# Mutating a nanobody against Crystal protein ET79

Target, Crystal protein ET79 from Azospirillum ramasamyi: MLMSFIFCFKLKSLIAQRRNEMASRSTLIKFQNETSVTLTLNYVTLQHGIWTDNMYPPQTIPPGGNASFQAESNGFMTGDQGTVQYLAGSEGIVELDFDNPFSGGNSYGGSAPKNYHLNWSGGGGNNATVVFTLTPASA

Starting nanobody, numbered sequentially along the chain: QVQLQESGGGLVQAGGSLRLSCVASGRTDGVYGDVWFRQAPGKERKFVAAIQGLRTEYAESVKGRFTISRDNAKNTVHLQMNSLKPEDTAVYYCHSKDAYTGKEYWGKGTQVTVSS

Folding the sequences together gives this model.
Amino acid sequence: MLMSFIFCFKLKSLIAQRRNEMASRSTLIKFQNETSVTLTLNYVTLQHGIWTDNMYPPQTIPPGGNASFQAESNGFMTGDQGTVQYLAGSEGIVELDFDNPFSGGNSYGGSAPKNYHLNWSGGGGNNATVVFTLTPASA
Amino acid sequence: QVQLQESGGGLVQAGGSLRLSCVASGRTDGVYGDVWFRQAPGKERKFVAAIQGLRTEYAESVKGRFTISRDNAKNTVHLQMNSLKPEDTAVYYCHSKDAYTGKEYWGKGTQVTVSS
């Protein structure tokens, strides 16, 4: 009985500690829409991890706007990895790819329709911040 | 509570068409991935088609014959099945996954029978 009670208390304490600290892996994605079109969420998947509560990819990002969303590891010896796609008006799909593995280096990727460029920077470390920027292909 | 309800199944001759519908109720705001599966008696449930946003995917055996679509105003996913073959005979299940939380939901299924 005493051992079961102590175990329950430690489990509750570990859950509270996890909520108060960053997960062992997290990827904060900042996405800047430096275009004249509204971005509309098309597809979202996580191969690993979960979205941080209240930090989901938004349904829309207005012209000139930006968004922040975060994925995090959800278990022992896990990372976060996923894909987020937005429609750039009627001109095609913008894809953001991220992988913050438990072991090894972080990696990022993406694509954009022909009239746009997608670039990214940062994203190092276990609790990474990566900035994706969508711009028109020509000024 | 999210609930999925399929309709549109029935008996049809080979070469014919059916349109399946899956109506979702109790869904909160979010992004959902919707999938049609099918299961013949004594077989495993197999992927047929999926939709999330404008992205669609099809099993090779149904490409060119089946079309998945979504009517967001009615919270309904459709499967248009053309050029039906006896091997398409199965119970067809609607499946939905909340892309934010990963929570999954299943319908009860609708029987499709294709006679030769």
């Amino acid at each position: 009985m005493l051992m079961s009670f102590i175990f329950c208390f430690k489990l509750k304490s570990l859950i509270a500690q996890r909520r108060n600290e960053m997960a062992s892996r997290s990827t904060l994605i900042k996405f800047q829409n430096e275009t004249s079109v509204t971005l509309t969420l098309n597809y979202v998947t996580l191969q690993h991890g979960i979205w941080t509560d209240n930090m989901y990819p938004p349904q829309t990002i207005p012209p000139g706007g930006n968004a922040s969303f975060q994925a995090e590891s959800n278990g022992f010896m896990t990372g976060d990895q996923g894909t987020v796609q937005y429609l750039a008006g009627s001109e095609g799909i913008v894809e953001l790819d991220f992988d913050n593995p438990f072991s090894g280096g972080n990696s990022y990727g993406g694509s954009a329709p022909k009239n746009y460029h997608l670039n990214w920077s940062g994203g190092g470390g276990n609790n990474a911040t990566v900035v994706f920027t969508l711009t028109p292909a020509s000024a | 509570q999210v609930q999925l309800q399929e309709s549109g199944g029935g008996l049809v001759q080979a070469g014919g068409s059916l349109r399946l519908s899956c109506v979702a109720s109790g869904r909160t705001d979010g992004v959902y991935g919707d999938v049609w599966f099918r299961q013949a008696p004594g077989k495993e449930r197999k992927f047929v088609a999926a939709i999330q946003g404008l992205r669609t995917e099809y099993a090779e055996s149904v490409k060119g014959r089946f079309t998945i679509s979504r009517d967001n105003a009615k919270n309904t996913v459709h499967l248009q099945m053309n050029s039906l073959k006896p091997e398409d005979t199965a119970v067809y299940y609607c499946h939905s996954k909340d892309a934010y939380t990963g929570k999954e939901y299943w319908g009860k299924g609708t029987q499709v029978t294709v006679s030769s």

All structures and binding outcomes here were computed rather than measured.

## CDR2 and its surroundings

Round 1 changed the nanobody's glycine 53 to proline and arginine 55 to threonine. In CDR2, Gly53 grazed the target's Asn42, and Arg55 lay against its Tyr43. With both introduced, we saw far looser predicted binding than for the incumbent (the best design so far, here the starting one). No reliable pose emerged. Proline may have strained the loop, or threonine may have been too short to cover Tyr43.

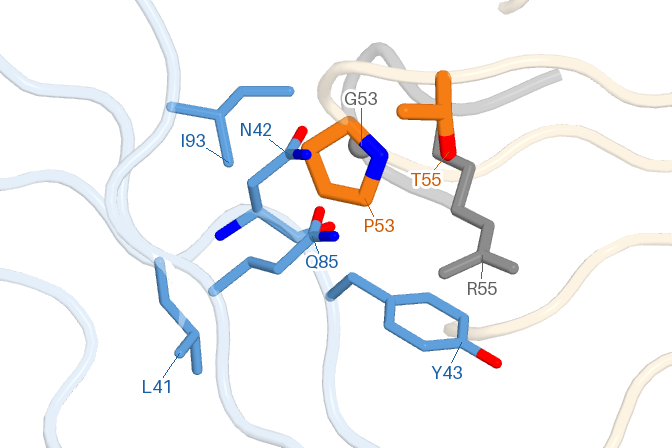
Glycine 53 to proline and arginine 55 to threonine, overlaid on the earlier pose, with old side chains gray, new ones orange and target residues, including Asn42 and Tyr43, blue. Each close-up shows one of several predicted models, with close polar atoms joined by dashes; some don't hold up in repeat predictions, and the text doesn't count them.

Round 2 changed glutamine 52 to serine. This CDR2 glutamine rested on the target's Tyr43 and hydrogen-bonded to the backbone of its Val44. For this variant, predicted affinity declined steeply, and its placement was uncertain. Serine can also form hydrogen bonds, but probably could not reach as far.

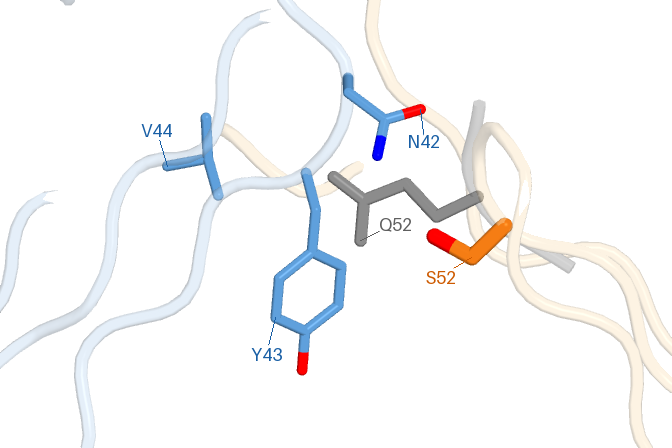
Glutamine 52 to serine, beside the target's Asn42, Tyr43 and Val44.

Round 3 paired glutamine 52 to asparagine with glycine 33 to isoleucine, at a CDR1 position with no consistent target contact. In silico, affinity fell far below the incumbent's, with no dependable pose. Asparagine keeps the amide but is one carbon shorter, so it may have missed the target's Val44. Isoleucine could also have crowded the nanobody's loops.

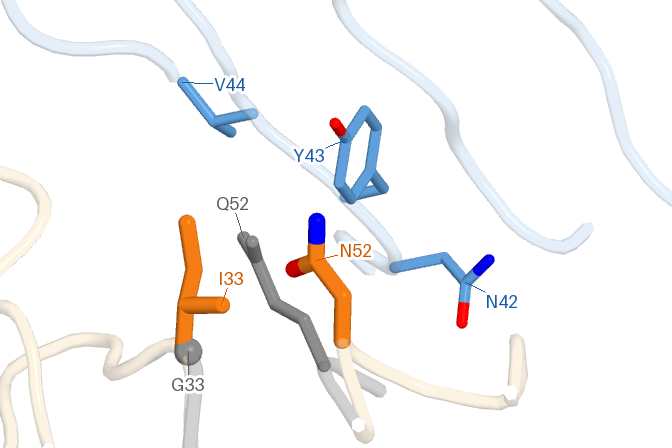
Glutamine 52 to asparagine and glycine 33 to isoleucine, overlaid on the earlier pose near target residues Tyr43 and Val44.

Round 4 changed only arginine 55 to glycine, removing the side chain that lay on the target's Tyr43. Owing to this mutation, the modelled complex weakened, and its arrangement became uncertain. Covering that ring apparently mattered, though glycine may also have made the loop too flexible.

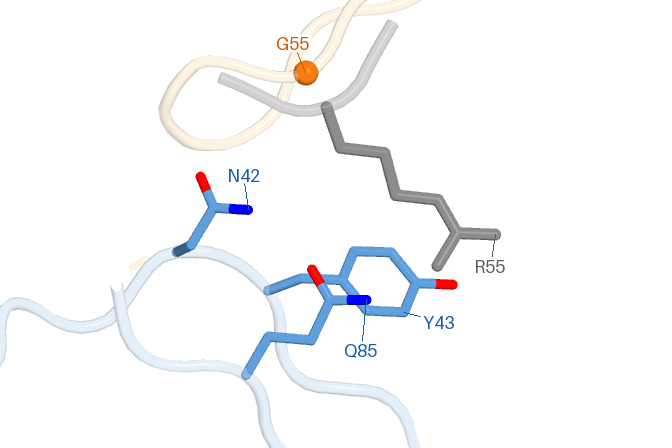
Arginine 55 to glycine, with the target's Asn42, Tyr43 and Gln85.

Round 5 changed leucine 54 to proline. This CDR2 leucine packed against the target's Leu87, and its backbone hydrogen-bonded to the target's Asn42. The predicted effect was strongly unfavorable for binding, and no trustworthy pose was found. Proline lacks a backbone NH and restricts the chain's shape, either of which could have disturbed these contacts.

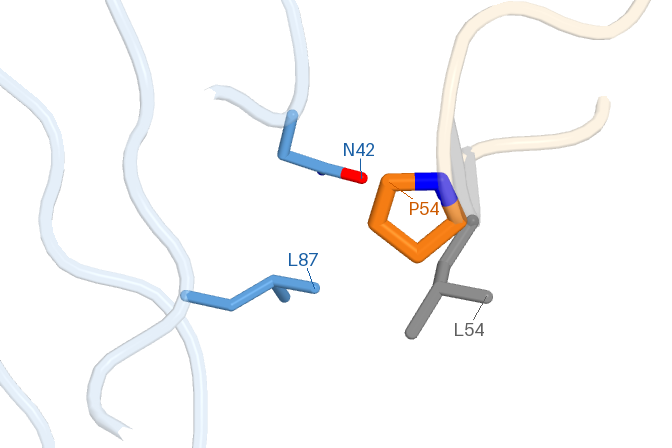
Leucine 54 to proline, overlaid on the earlier pose by the target's Asn42 and Leu87.

Round 6 changed glutamine 52 to tyrosine and glycine 53 to glutamate, replacing the residues that met the target's strand from Asn42 to Val44. Introducing the pair gave much looser predicted binding and no settled pose. Tyrosine may have been unable to reproduce glutamine's hydrogen bond, while glutamate may have put a charge near the target's hydrophobic Leu41.

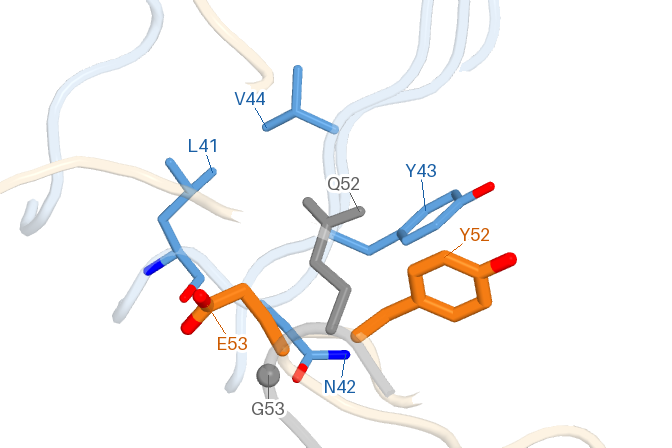
Glutamine 52 to tyrosine and glycine 53 to glutamate, overlaid on the earlier pose along target residues Leu41 to Val44.

## CDR3 and the target's loop at Pro57

Round 7 changed tyrosine 100 to asparagine. This CDR3 tyrosine packed against the target's Leu41, Tyr56 and Pro57, and hydrogen-bonded to the Pro57 backbone. The variant's computed affinity declined sharply, and it could not be placed reliably. Aromatic rings pack well against proline and other rings, and a small amide probably could not replace that surface.

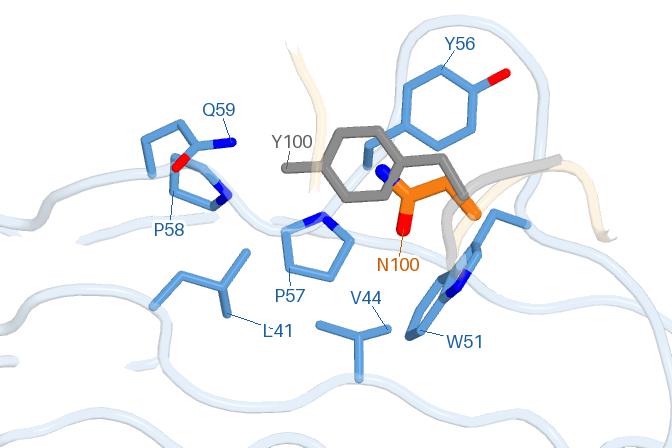
Tyrosine 100 to asparagine, overlaid on the earlier pose among the target's Leu41, Tyr56 and Pro57.

Round 8 combined tyrosine 100 to arginine with valine 31 to aspartate. Val31, in CDR1, touched the target's Leu41, as did Tyr100. In silico, affinity dropped far below the incumbent's, leaving no credible pose. Both mutations brought charge to a largely nonpolar patch, a likely cost, though their shares could not be separated.

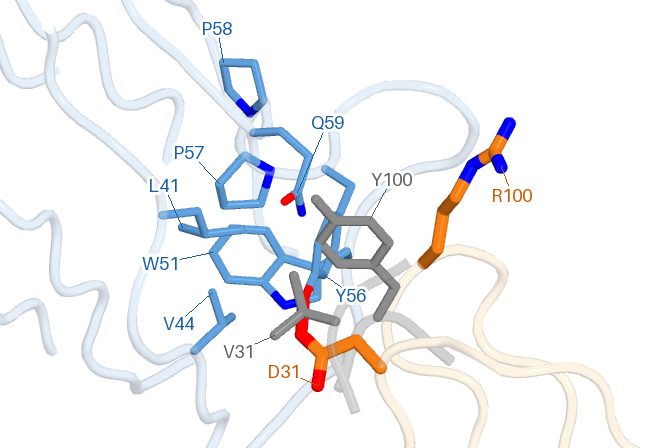
Tyrosine 100 to arginine and valine 31 to aspartate, near the target's Leu41, Tyr56 and Pro57.

## Along the target's strand from Thr40 to Val44

Round 9 changed glycine 53 to methionine and arginine 55 to phenylalanine, where the old residues brushed the target's Asn42 and leaned on its Tyr43, respectively. Owing to the pair, the modelled complex strengthened, and this variant became the incumbent.

Met53 packed against the target's Leu41, Asn42 and Gln59. Phe55 covered the target's Asn42 and Tyr43, and its backbone hydrogen-bonded to Asn42, including a backbone-to-backbone link. Val31 gained contact with the target's Gln59 and Leu54 with its Thr40, while Leu54 lost its hydrogen bond and Tyr100 left Leu41. Broader packing along the strand plausibly outweighed the losses, but neither mutation was tested alone.

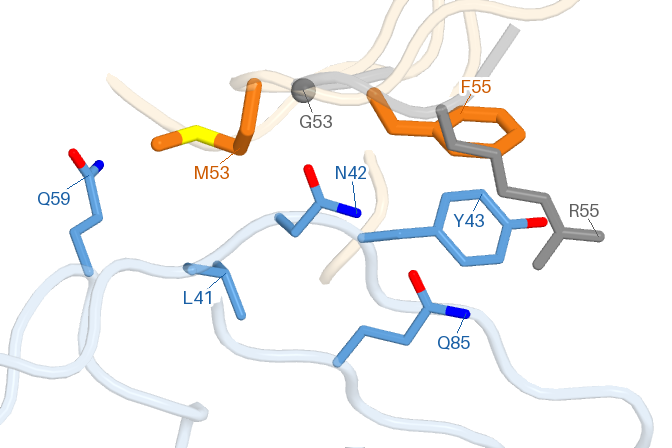
Arginine 55 to phenylalanine and glycine 53 to methionine, with the target's Leu41, Asn42, Tyr43 and Gln59.

Round 10 changed leucine 54 to glycine and tyrosine 100 to phenylalanine. Leu54 now lay against the target's Thr40 and Leu87, while Tyr100 still held its Tyr56 and Pro57. The computed effect was highly unfavorable for binding, with no convincing pose. Glycine removed a packing side chain, and phenylalanine removed the hydroxyl that presumably bonded to Pro57. Either loss could have been responsible.

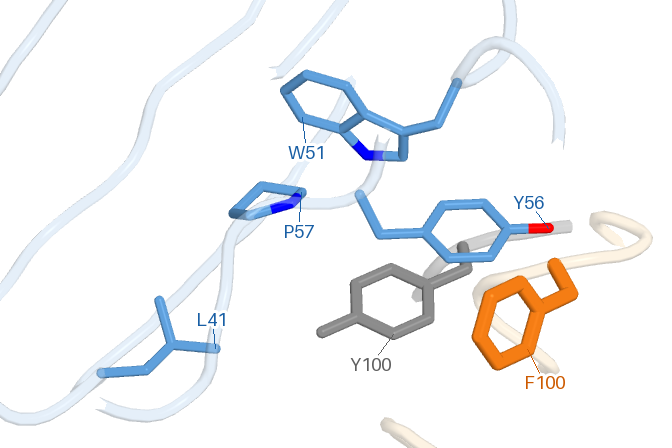
Tyrosine 100 to phenylalanine, overlaid on the earlier pose beside the target's Tyr56 and Pro57.

Round 11 changed only leucine 54 to valine, shortening the side chain that touched the target's Thr40 and Leu87. With valine introduced, we saw looser predicted binding than for the incumbent. Val54 kept Leu87 but lost Thr40, suggesting that this position needed reach as well as hydrophobicity.

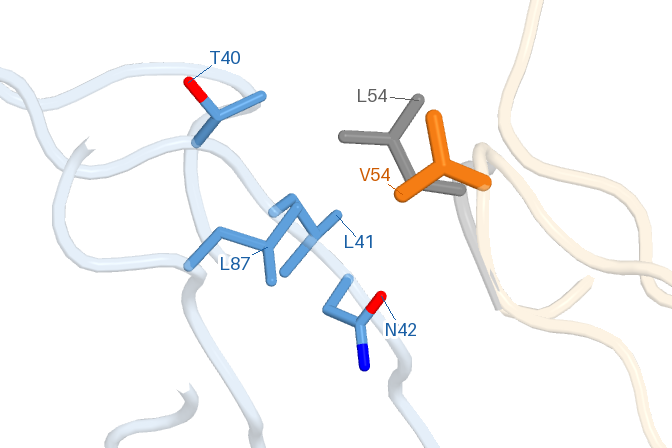
Leucine 54 to valine, with target residues Thr40 and Leu87.

Round 12 changed leucine 54 to arginine and phenylalanine 55 to isoleucine. Between them, the old residues covered the target's Thr40, Leu87, Asn42 and Tyr43. For this variant, predicted affinity declined greatly, and the pose was unresolved. A charge beside Leu87 may have been costly, and branched isoleucine offered no flat face to Tyr43.

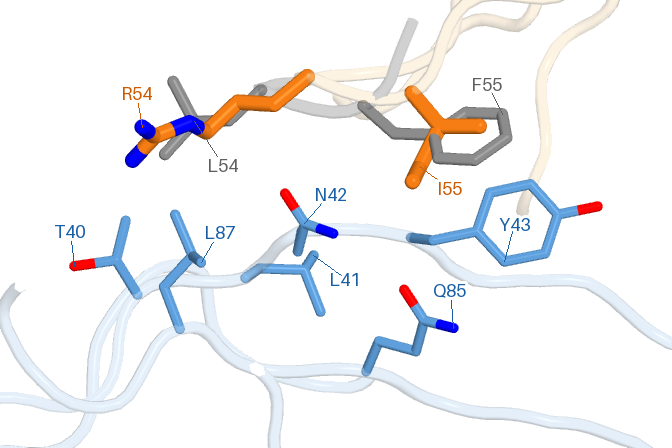
Phenylalanine 55 to isoleucine and leucine 54 to arginine, near the target's Thr40, Asn42, Tyr43 and Leu87.

Round 13 changed leucine 54 to phenylalanine and phenylalanine 55 to tryptophan, at the same stretch of target surface. In silico, affinity improved over the incumbent's, and both mutations were carried forward.

Phe54 packed against the target's Thr40 and Leu87, and Trp55 against its Asn42 and Tyr43. The Trp55 backbone still hydrogen-bonded to Asn42, although the backbone-to-backbone link disappeared, as did the contact of Met53 with the target's Gln59. With no new partners, the gain may have come from larger rings covering the same residues more fully.

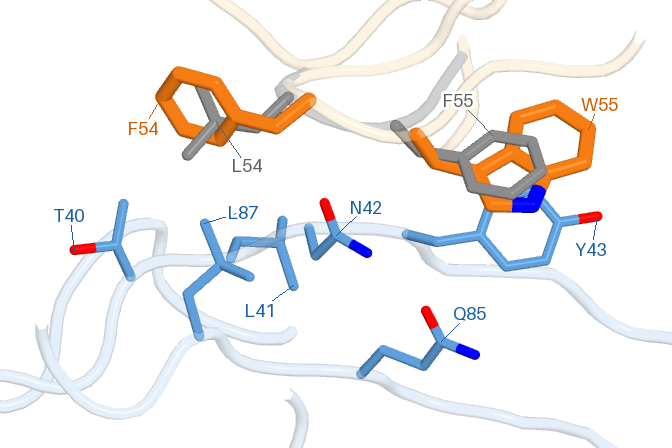
Phenylalanine 55 to tryptophan and leucine 54 to phenylalanine, against the target's Thr40, Asn42, Tyr43 and Leu87.

## CDR1 beside the target's Gln59

Round 14 changed glycine 30 to leucine, at a CDR1 position that only skimmed the target's Gln59. Owing to this mutation, the predicted complex weakened severely and had no well-defined pose. A bulky hydrophobic side chain may have fitted poorly at this polar edge.

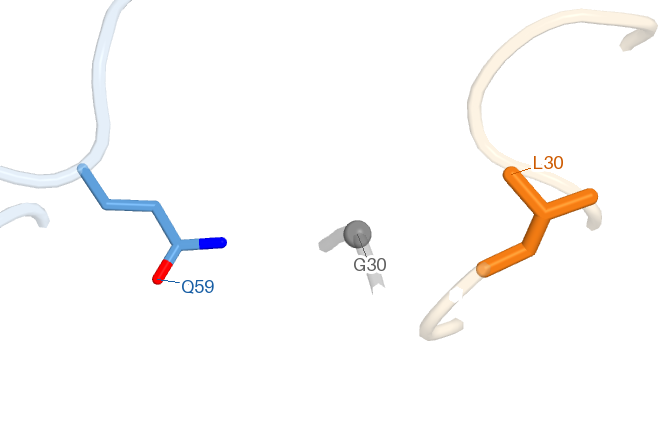
Glycine 30 to leucine, overlaid on the earlier pose next to the target's Gln59.

Round 15 changed the same glycine 30 to serine. The predicted effect was favorable for binding, and the variant took over as incumbent. Ser30 still made only glancing contact with the target's Gln59, so the contacts did not explain the gain. A small polar side chain might have steadied the loop without crowding it.

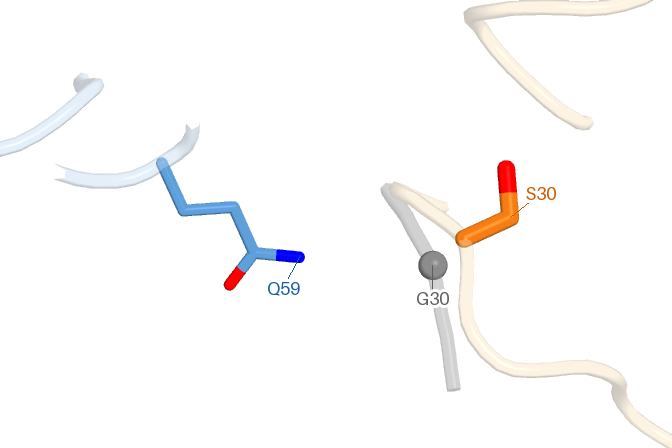
Glycine 30 to serine, next to the target's Gln59.

## Around the target's Leu87, Tyr56 and Tyr43

Round 16 changed phenylalanine 54 to leucine and threonine 101 to alanine. Phe54 sat against the target's Thr40 and Leu87, while Thr101, in CDR3, lightly touched its Tyr56. Introducing both gave far looser predicted binding than the incumbent's.

Leu54 kept those partners and added the target's Asn42, while Ala101 made no lasting contact. Met53 regained the target's Gln59 as Val31 lost it, and Trp55 formed a backbone-to-backbone bond with Asn42. These shifts did not account for so large a drop. The missing ring or lost support for CDR3 might have contributed.

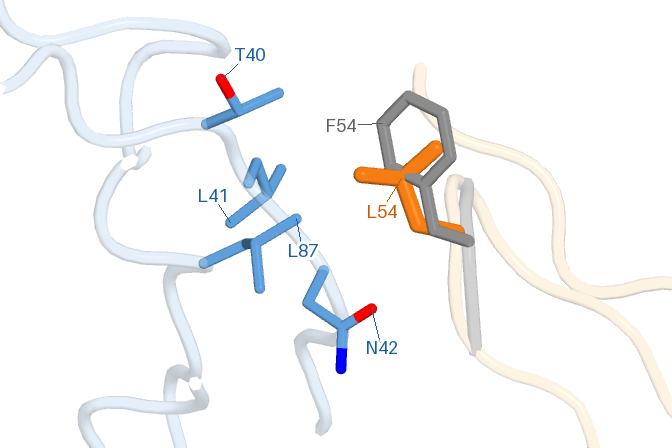
Phenylalanine 54 to leucine, with the target's Thr40, Asn42 and Leu87.

Round 17 paired phenylalanine 54 to leucine with tryptophan 55 to arginine, replacing the rings that covered the target's Thr40, Leu87, Asn42 and Tyr43. For this variant, computed affinity declined heavily. Leu54 touched only Leu87 and Arg55 only Tyr43. Losing their contacts with Thr40 and Asn42, including the hydrogen bond, probably loosened the hold on the strand.

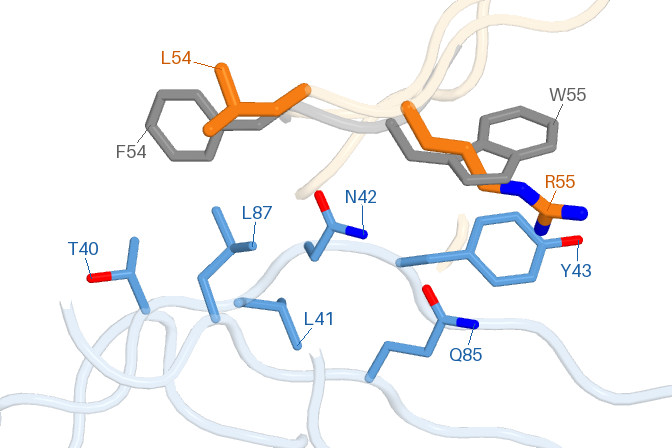
Tryptophan 55 to arginine and phenylalanine 54 to leucine, by the target's Thr40, Asn42, Tyr43 and Leu87.

## What the target wants from a binder

The best design was the incumbent from round 15, carrying Ser30, Met53, Phe54 and Trp55. It had a confidently modelled interface and was predicted to bind far better than the starting nanobody.

Final sequence: QVQLQESGGGLVQAGGSLRLSCVASGRTDSVYGDVWFRQAPGKERKFVAAIQMFWTEYAESVKGRFTISRDNAKNTVHLQMNSLKPEDTAVYYCHSKDAYTGKEYWGKGTQVTVSS

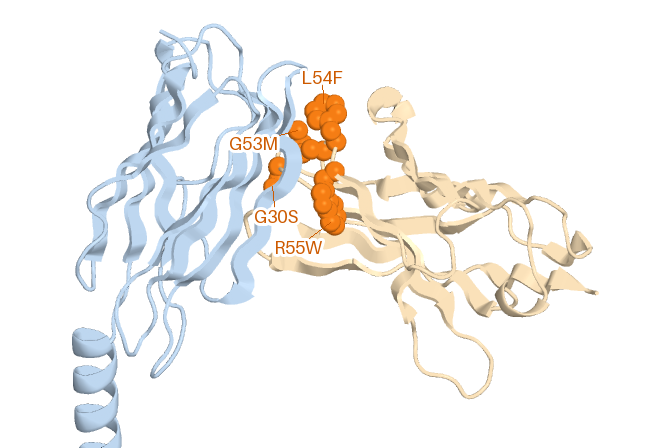
The whole final complex, with the target pale blue, the nanobody pale orange and side chains that differ from the start as orange spheres.

The predictions favored large, uncharged CDR2 side chains along the target's strand: methionine at nanobody position 53 against Leu41 and Asn42, phenylalanine at 54 against Thr40 and Leu87, and tryptophan at 55 over Asn42 and Tyr43. These arrived in pairs, so their individual contributions remained uncertain.

They also favored keeping the nanobody's Gln52, whose amide reached the target's Val44 backbone, and its Tyr100, which offered a ring to the target's Tyr56 and Pro57 and a hydrogen bond to the Pro57 backbone. In CDR1, Val31 supplied nonpolar packing against the target's Leu41 and Gln59, and small, polar serine was preferred at 30.

The predictions argued against shortening nanobody residues 52, 54, 55 or 100, putting proline at 54, or placing bulky leucine at 30. Variants that added charge at 31, 53, 54 or 100 also fared poorly, although each carried another mutation.